Designing an antibody Fv against a Desulfofustis glutaredoxin

The target is a glutaredoxin from Desulfofustis, or possibly one domain of it. Glutaredoxins are small proteins that carry out thiol-disulfide exchange.

Target sequence: MTDKKVSLLVLSTCLQCKALMELLKTHEIDYDVTHVDLMPKDERSELFKKMAPYNEKKAFPVIFIGDKAIIGFQRKLIMEELGVNQ

Starting Fv: VH: QVQLVQSGGEVKKPGASVKVSCKASGYTFTDHLISWVRQAPGQGLEWMGWILPDEGKTNYEQKFQGRVTMTTDTSTGTAYMELRSLTSDDTAVYYCARQNVTGGDIPLLAALDVWGQGTTVTVSS VL: DIQLTQSPDSLAVSLGERATINCKSSQSLYDDFYKKNRLAWYQQKPGQPPKLLIYWASTRESGVPDRFSGSGSGTDFTLTISSLQAEDVAVYYCQQNEPPSLTFGGGTKVDIK

In silico complex, binder last:
Amino acid sequence: MTDKKVSLLVLSTCLQCKALMELLKTHEIDYDVTHVDLMPKDERSELFKKMAPYNEKKAFPVIFIGDKAIIGFQRKLIMEELGVNQ
Amino acid sequence: QVQLVQSGGEVKKPGASVKVSCKASGYTFTDHLISWVRQAPGQGLEWMGWILPDEGKTNYEQKFQGRVTMTTDTSTGTAYMELRSLTSDDTAVYYCARQNVTGGDIPLLAALDVWGQGTTVTVSS
Amino acid sequence: DIQLTQSPDSLAVSLGERATINCKSSQSLYDDFYKKNRLAWYQQKPGQPPKLLIYWASTRESGVPDRFSGSGSGTDFTLTISSLQAEDVAVYYCQQNEPPSLTFGGGTKVDIK
């Protein structure tokens, strides 16, 4: 269980994104979510510019746990960063 | 077979509310947005808003902001649209429609590929 | 706020002849992320819900006859019915779905001349 802020970048139709959100709900982790595919085009373009240094291939989901960004649904690594077992 | 079946027509007085249901079948309800579109007699199509069923996230057209509420019941695969403070200008056929998902590894939102049969709402004094 | 303007408002075409419907958007509908133009075409016959014909500007929906084709990019789009049939008498709508909203064109009524 972490006190760190958790936020997600997802695509609304992405299965791995849905799986990540279910994992967080199961462990009662509060999170903010941004649906990148439902953003206005200009805002999405600005997001992609900010994301390029750590996510050049624009892979989803992206989860931020505090200052750390994890690309893709890396279940084991995500659970370790959240401080949960399983 | 992918299908959207809507509730029956209604006659309302000005100032009342109406709630239209849209029962989805033949696909995974939470994988697609549902839009609501209306059409006044002899007029064109007017988009009212969409709902993302999984999370209940909505986006309403500015004209309807404050008067419309869209909800879902994911256990029954049913979408609802409630329009409040009705006037005679709200007399229309109301459609629900599913947004298509197409593409390769990551499905892409596309167009409104499946439509309900329509629900006629008549607002008269 | 994306506006769609269809032209003409109505069109009369002889059976077997070509019908051409235009849709102009106030802003580009090309989405660089998806590499697609976010424009669809619908057919609506009296007393029926709209029926999807074309999405992504030029992709024909399954079951739609080959005589229907979509073209264009950016702000200017065209629906073509290469050989008009009796069952094609309807109103045709273009529609954009650039997030977060959708907008329909005003419609074009197609009749047999």

Numbering runs sequentially along each chain, without an antibody numbering scheme. Binder residues always carry VH or VL, and unprefixed residues belong to the target. All structures and binding effects described here are computed, not measured.

The site spans helices (Lys18, Met21, Lys25, Asp37, Leu38, Lys41, Arg44, Phe48), strand residues (Val33, His35) and loops (Leu11, Ser12, Thr13, Met39, Pro40, Lys58, Phe60), mixing positive charges with hydrophobic surface. In the starting model, VH lies against Thr13, Lys18, His35 and Leu38, while VL covers Leu38, Pro40, Lys41, Arg44, Phe48 and Lys58. Each variant is made from, and compared with, the best design so far.

1. What does glutamine in place of VL Glu98, in CDR-L3, do to binding? Prediction: nothing notable; binding holds steady. The glutamate packs against Lys41 and forms a salt bridge with Arg44, whereas the uncharged glutamine only grazes Lys41. Elsewhere, VH Leu52 settles against His35 and VH Asp54 gains a salt bridge with Lys25. Either these gains offset the loss or the original bridge contributes little. The starting design is retained.

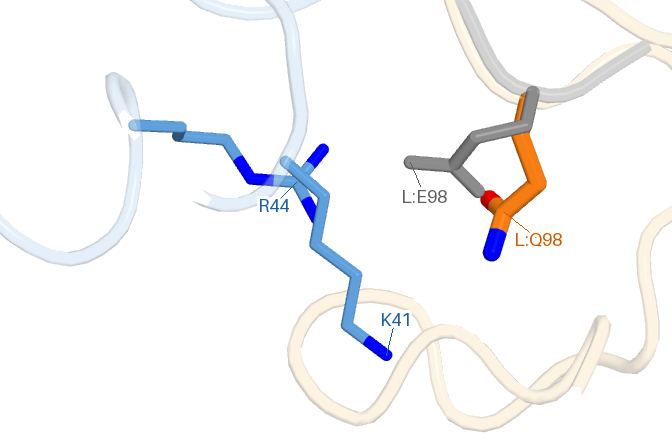
Glutamine in place of VL Glu98 near Lys41 and Arg44, with the old side chain gray, the new one orange and target residues blue. Dashes in these pictures mark polar contacts in a single prediction; only those that persist from model to model count as bonds in the text.

2. Is tryptophan in place of VL Pro99, in CDR-L3, affinity-enhancing, affinity-reducing or affinity-neutral? Prediction: strongly affinity-reducing. The proline rests against Leu38, and with tryptophan the complex cannot be modelled reliably. Proline offers a compact hydrophobic surface and restricts the backbone, so a bulky indole may both crowd the contact and loosen the loop. The proline stays.

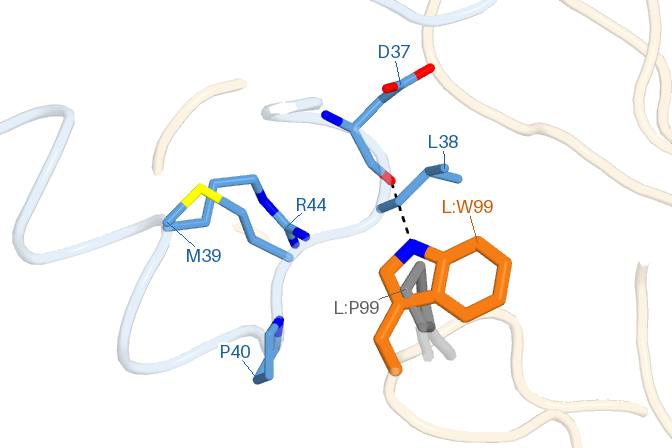
Tryptophan in place of VL Pro99, with Asp37, Leu38, Met39, Pro40 and Arg44.

3. In what direction, if any, would serine in place of VH Glu55, in CDR-H2, move binding? Prediction: downward. The glutamate lies along His35 and hydrogen-bonds to it, while the serine variant has no dependable placement on the target. Serine can also form hydrogen bonds, but it is uncharged and probably too short to reproduce this contact. The edit is dropped.

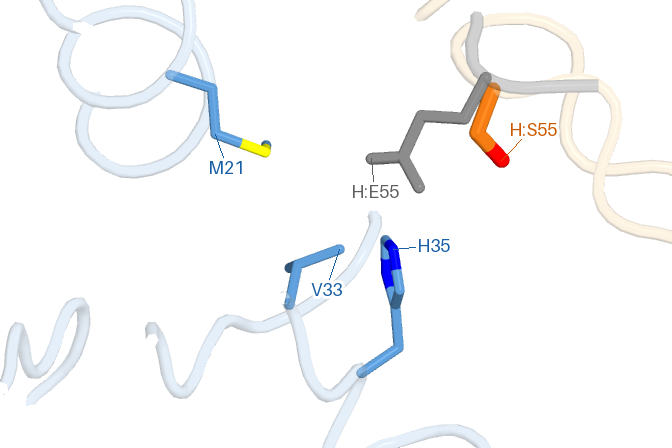
Serine in place of VH Glu55, with Met21, Val33 and His35.

4. What happens to binding with leucine in place of VH Pro107, lysine in place of VL Ser28 and arginine in place of VL Tyr30? Prediction: it weakens. The proline, in CDR-H3, sits against Thr13, and both VL residues, in CDR-L1, hydrogen-bond to Lys41 through their backbone. The variant's own contacts are too uncertain to read. Added positive charge near Lys41 could be repulsive, and losing proline could relax CDR-H3, but the effects cannot be separated. None of these edits is kept.

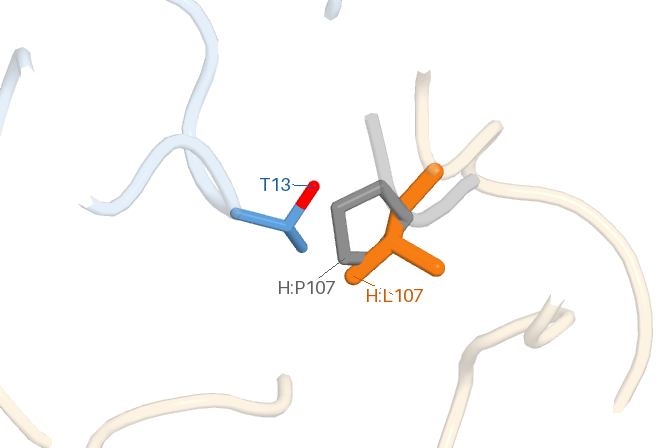
Leucine in place of VH Pro107, beside Thr13.

5. Does valine in place of VH Leu52, in CDR-H2, enhance affinity, reduce it or leave it alone? Prediction: it reduces affinity. The leucine only brushes Ser12 and His35, yet the valine variant yields no trustworthy binding arrangement. Such light contacts do not readily explain the loss, although a shorter, beta-branched side chain might leave a gap or disturb the loop. Leucine remains.

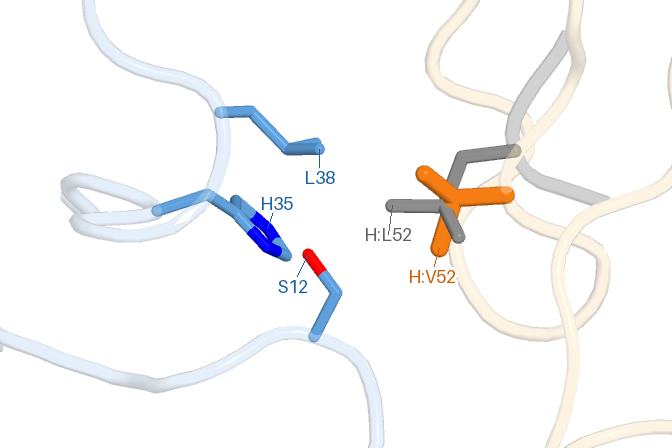
Valine in place of VH Leu52, with Ser12, His35 and Leu38.

6. Which way, if any, does binding move with phenylalanine in place of VH Leu33, asparagine in place of VH Glu55 and proline in place of VH Ile106? Prediction: downward. VH Leu33, in CDR-H1, lightly touches Leu38, VH Ile106, in CDR-H3, grazes Leu11, and VH Glu55 engages His35. How the variant sits is unresolved. Shortening and neutralising the glutamate is a plausible cause, given the serine result, but the larger ring or the constrained backbone could also contribute. The starting design stands.

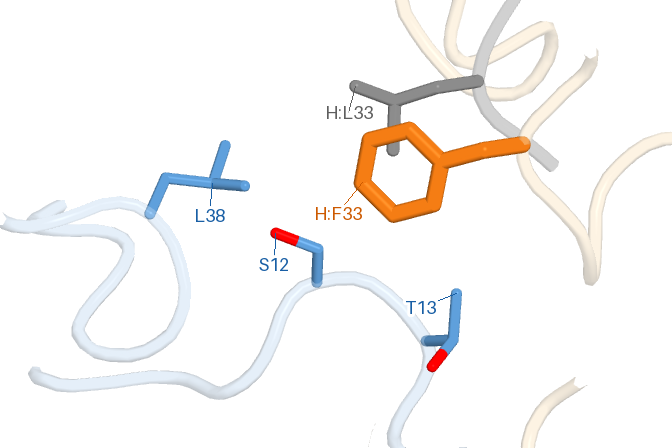
Phenylalanine in place of VH Leu33, with Ser12, Thr13 and Leu38.

7. What does arginine in place of VH Lys57, in CDR-H2, do to binding? Prediction: it weakens binding. The lysine makes only glancing contact with His35, and the arginine variant cannot be positioned with confidence. The charge is unchanged, so the broader guanidinium group may be an awkward fit, though the contacts do not establish this. Lysine is kept.

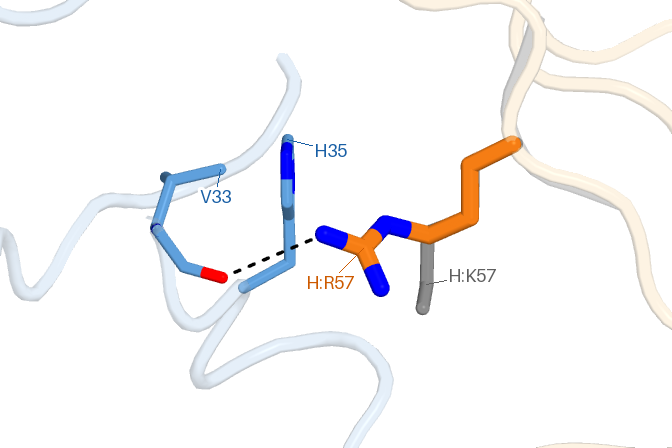
Arginine in place of VH Lys57, near Val33 and His35.

8. Taken together, are aspartate in place of VH Glu55, glycine in place of VL Phe33 and lysine in place of VL Glu98 affinity-enhancing, affinity-reducing or affinity-neutral? Prediction: strongly affinity-reducing. No reliable complex emerges, and each edit has a possible cost. Aspartate shortens the reach toward His35. Glycine removes the CDR-L1 ring that packs against Phe48 and Lys58. Lysine puts a positive charge where an acid faces Lys41 and Arg44. Their separate shares are unknown, and all are discarded.

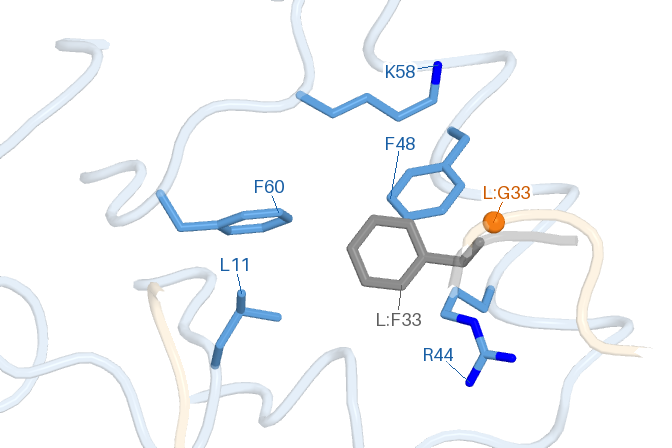
Glycine in place of VL Phe33, with the variant laid onto the earlier design's pose and Leu11, Arg44, Phe48, Lys58 and Phe60 drawn.

9. In what direction, if any, would aspartate in place of VL Glu98 move binding? Prediction: upward. Like glutamate, aspartate packs against Lys41, but its salt bridge goes to Lys41 instead of Arg44. The shorter acid seems better placed, pairing with the residue it already lies against. Since glutamine does about as well as glutamate, the position of the charge probably matters more than its mere presence. This variant becomes the best design so far.

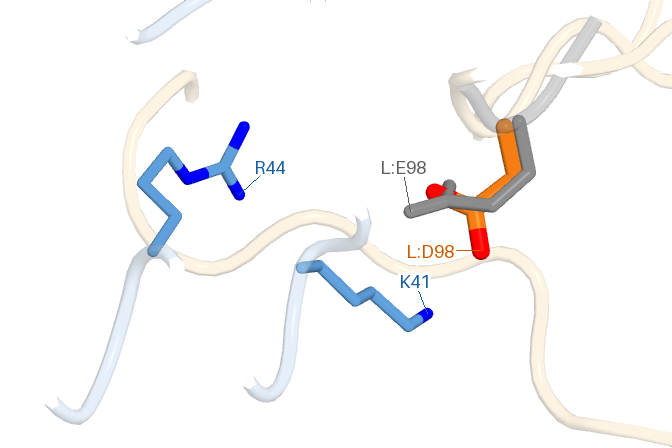
Aspartate in place of VL Glu98, with Lys41 and Arg44.

10. What do isoleucine in place of VH Gln99, glycine in place of VH Ile106 and aspartate in place of VL Ser28 do to binding? Prediction: they strengthen it greatly. VH position 99, in CDR-H3, has no steady target contact before or after. At VH position 106, a faint touch on Leu11 gives way to a backbone hydrogen bond with Thr13, perhaps because glycine lets the loop bend closer. VL Asp28 keeps the backbone bond to Lys41 and adds negative charge facing a basic site. Elsewhere, VH Asp54 gains a salt bridge with Lys25, and VL Tyr34 packs against Asp37. No single edit can take the credit, and all are carried forward in the new best design so far.

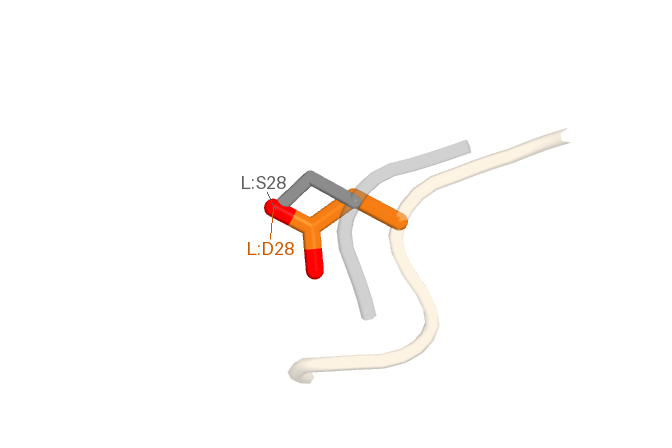
Aspartate in place of VL Ser28, with no target residue close enough to be drawn.

11. Is serine in place of VL Asp31, in CDR-L1, affinity-enhancing, affinity-reducing or affinity-neutral? Prediction: strongly affinity-reducing. The aspartate forms a salt bridge with Arg44, and the serine variant has no credible docked position. A neutral hydroxyl cannot balance the arginine's charge, which may matter especially because VL Arg38 places another positive charge nearby. The aspartate stays.

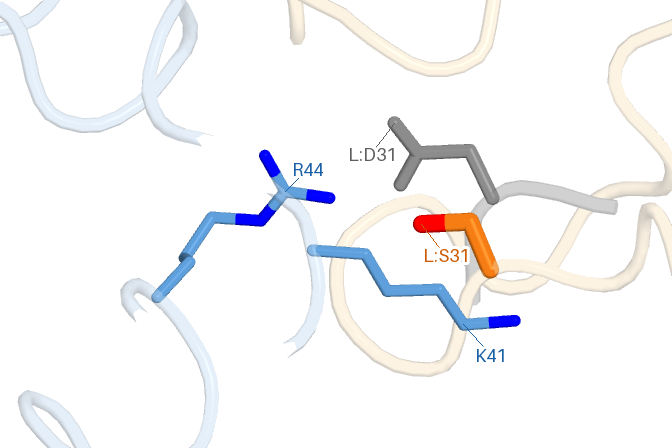
Serine in place of VL Asp31, near Lys41 and Arg44.

12. Where, if anywhere, does glutamate in place of VL Pro99 take binding? Prediction: sharply downward. The glutamate trades the proline's contact with Leu38 for packing against Lys41 and a hydrogen bond to its backbone. The Fv shifts, bringing VL Pro100 onto Leu38 and Met39. Meanwhile, VH Gly106 loses its bond to Thr13, and VH Leu108 loses both its packing on Ser12 and its backbone bond to Asp37. The local gains apparently cannot repay the disruption of CDR-H3. Together with the tryptophan result, this suggests that proline helps set the binding geometry, and it is retained.

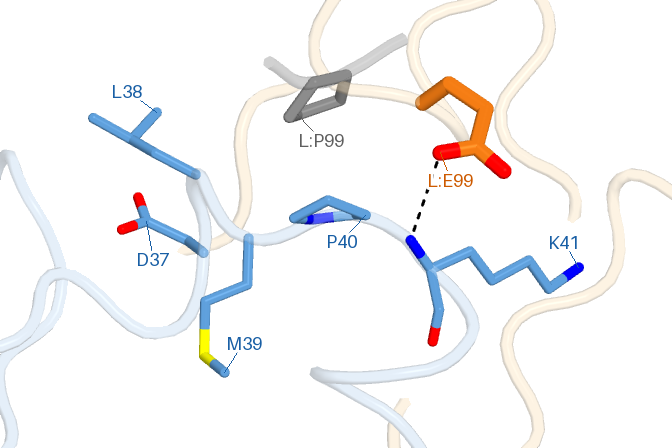
Glutamate in place of VL Pro99, with Asp37, Leu38, Met39, Pro40 and Lys41.

13. What does lysine in place of VH Leu108, in CDR-H3, do to binding? Prediction: it weakens binding severely. The leucine packs against Ser12 while its backbone hydrogen-bonds to Asp37, and the lysine variant cannot be placed reliably. Lysine might seem a natural partner for Asp37, but the existing bond uses the binder's main chain. The side chain probably needs to supply nonpolar packing, for which a flexible, charged group is poorly suited. The edit is not kept.

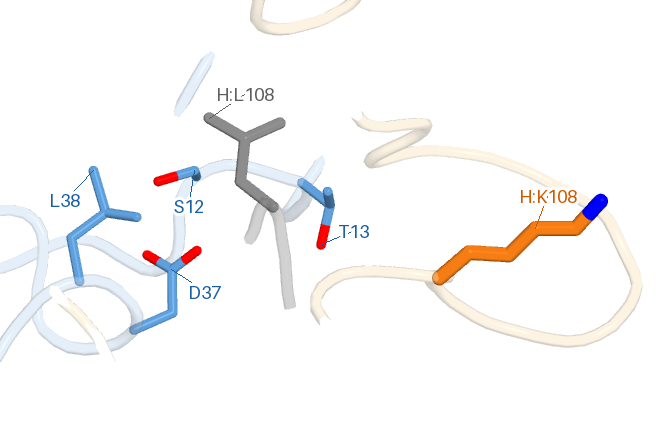
Lysine in place of VH Leu108, with the variant laid onto the earlier design's pose and Ser12, Thr13, Asp37 and Leu38 drawn.

14. Does leucine in place of VL Asp28 enhance affinity, reduce it or leave it alone? Prediction: affinity stays about the same. Leucine makes the same backbone hydrogen bond to Lys41 as aspartate and serine, so the side chain appears to matter little. This also suggests that the aspartate's charge is not the main source of the gain in variant 10. The best design so far keeps aspartate.

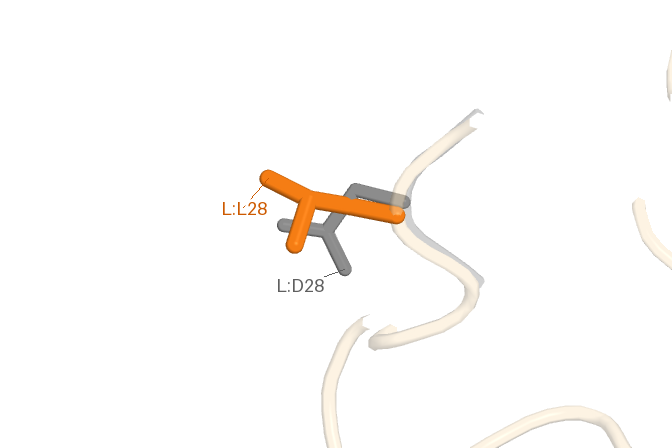
Leucine in place of VL Asp28, with no target residue near enough to be drawn.

15. In what direction, if any, would tyrosine in place of VH Pro107 move binding? Prediction: steeply downward. In the best design so far, the proline only skims Asp37, and tyrosine just reaches Thr13 instead. VH Thr30 gains a backbone bond to Lys18, but VH Leu108 loses its bond to Asp37, VL Asp32 its salt bridge with Arg44, and VL Phe33 its packing on Leu11. Losses across both chains suggest that the proline matters chiefly for loop shape, which also fits the decline in variant 4. Proline remains.

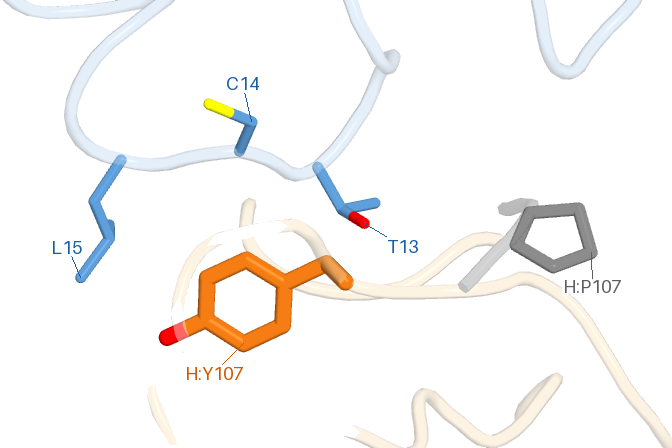
Tyrosine in place of VH Pro107, with the old binder laid onto the new pose and Thr13, Cys14 and Leu15 drawn.

16. What happens to binding with asparagine in place of VH Leu52, glycine in place of VH Leu108 and valine in place of VL Asp31? Prediction: it weakens greatly. The edits remove the leucines that pack against His35 and Ser12, respectively, and the acid that pairs with Arg44. The resulting complex is too uncertain to describe. Each position also loses predicted affinity when edited alone to a different residue, so any or all could be responsible. None is carried forward.

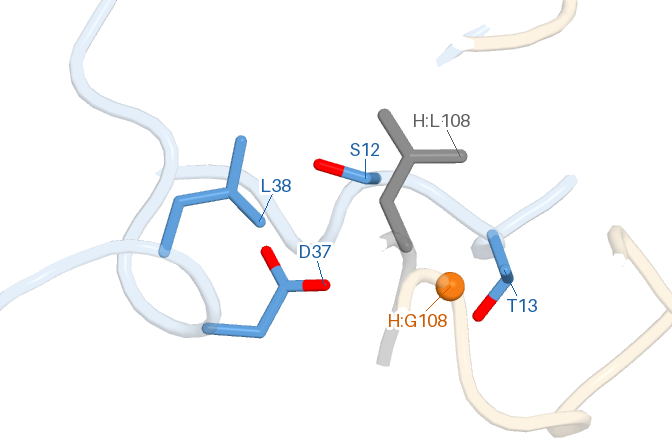
Glycine in place of VH Leu108, with Ser12, Thr13, Asp37 and Leu38.

The best design overall is variant 10, which differs from the start by VH Ile99, VH Gly106, VL Asp28 and VL Asp98. It is predicted to bind far better than the starting Fv, and its interface is modelled with moderate confidence.

Final Fv: VH: QVQLVQSGGEVKKPGASVKVSCKASGYTFTDHLISWVRQAPGQGLEWMGWILPDEGKTNYEQKFQGRVTMTTDTSTGTAYMELRSLTSDDTAVYYCARINVTGGDGPLLAALDVWGQGTTVTVSS VL: DIQLTQSPDSLAVSLGERATINCKSSQDLYDDFYKKNRLAWYQQKPGQPPKLLIYWASTRESGVPDRFSGSGSGTDFTLTISSLQAEDVAVYYCQQNDPPSLTFGGGTKVDIK

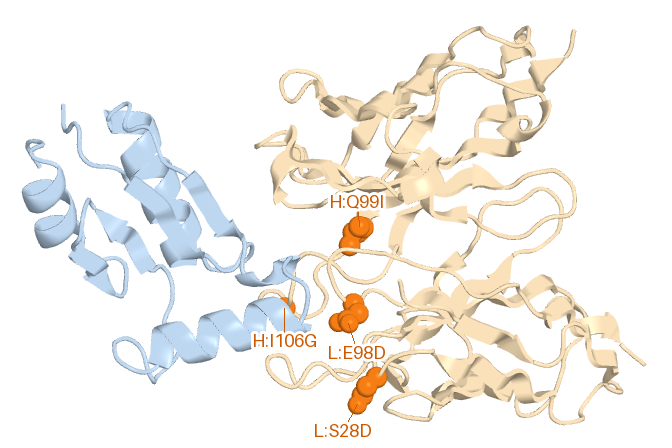
The whole final complex, with the target pale blue, the binder pale orange and the side chains that differ from the start as orange spheres.

Against this target, the predictions favor well-placed acids facing the basic residues: VL Asp31 at Arg44 and the short VL Asp98 at Lys41. VL Asp32 at Arg44, VH Asp31 at Lys18 and VH Asp54 at Lys25 follow the same pattern, although they are never edited. At His35, the favored partners are the long acid VH Glu55 and the hydrophobic VH Leu52, with lysine preferred to arginine at VH position 57.

The predictions also favor nonpolar packing and a preserved loop shape. VL Pro99 sits beside VH Trp50 on Leu38, VH Leu108 lies against Ser12, and VH Pro107 appears to hold CDR-H3 in position. VH Gly106, which bonds to Thr13, and the aromatic VL Phe33, which covers Leu11, Arg44, Phe48 and Lys58, look worth keeping, though neither is tested alone. VL position 28 contacts the target through its backbone and accepts either aspartate or leucine.

The edits to avoid, according to these predictions, are replacing VL Pro99 or VH Pro107, removing the acid at VL position 31, shortening VH Glu55 or VH Leu52, and putting lysine at VH position 108. Extra positive charge near Lys41 and Arg44 also looks unfavorable, though that evidence comes only from combined edits.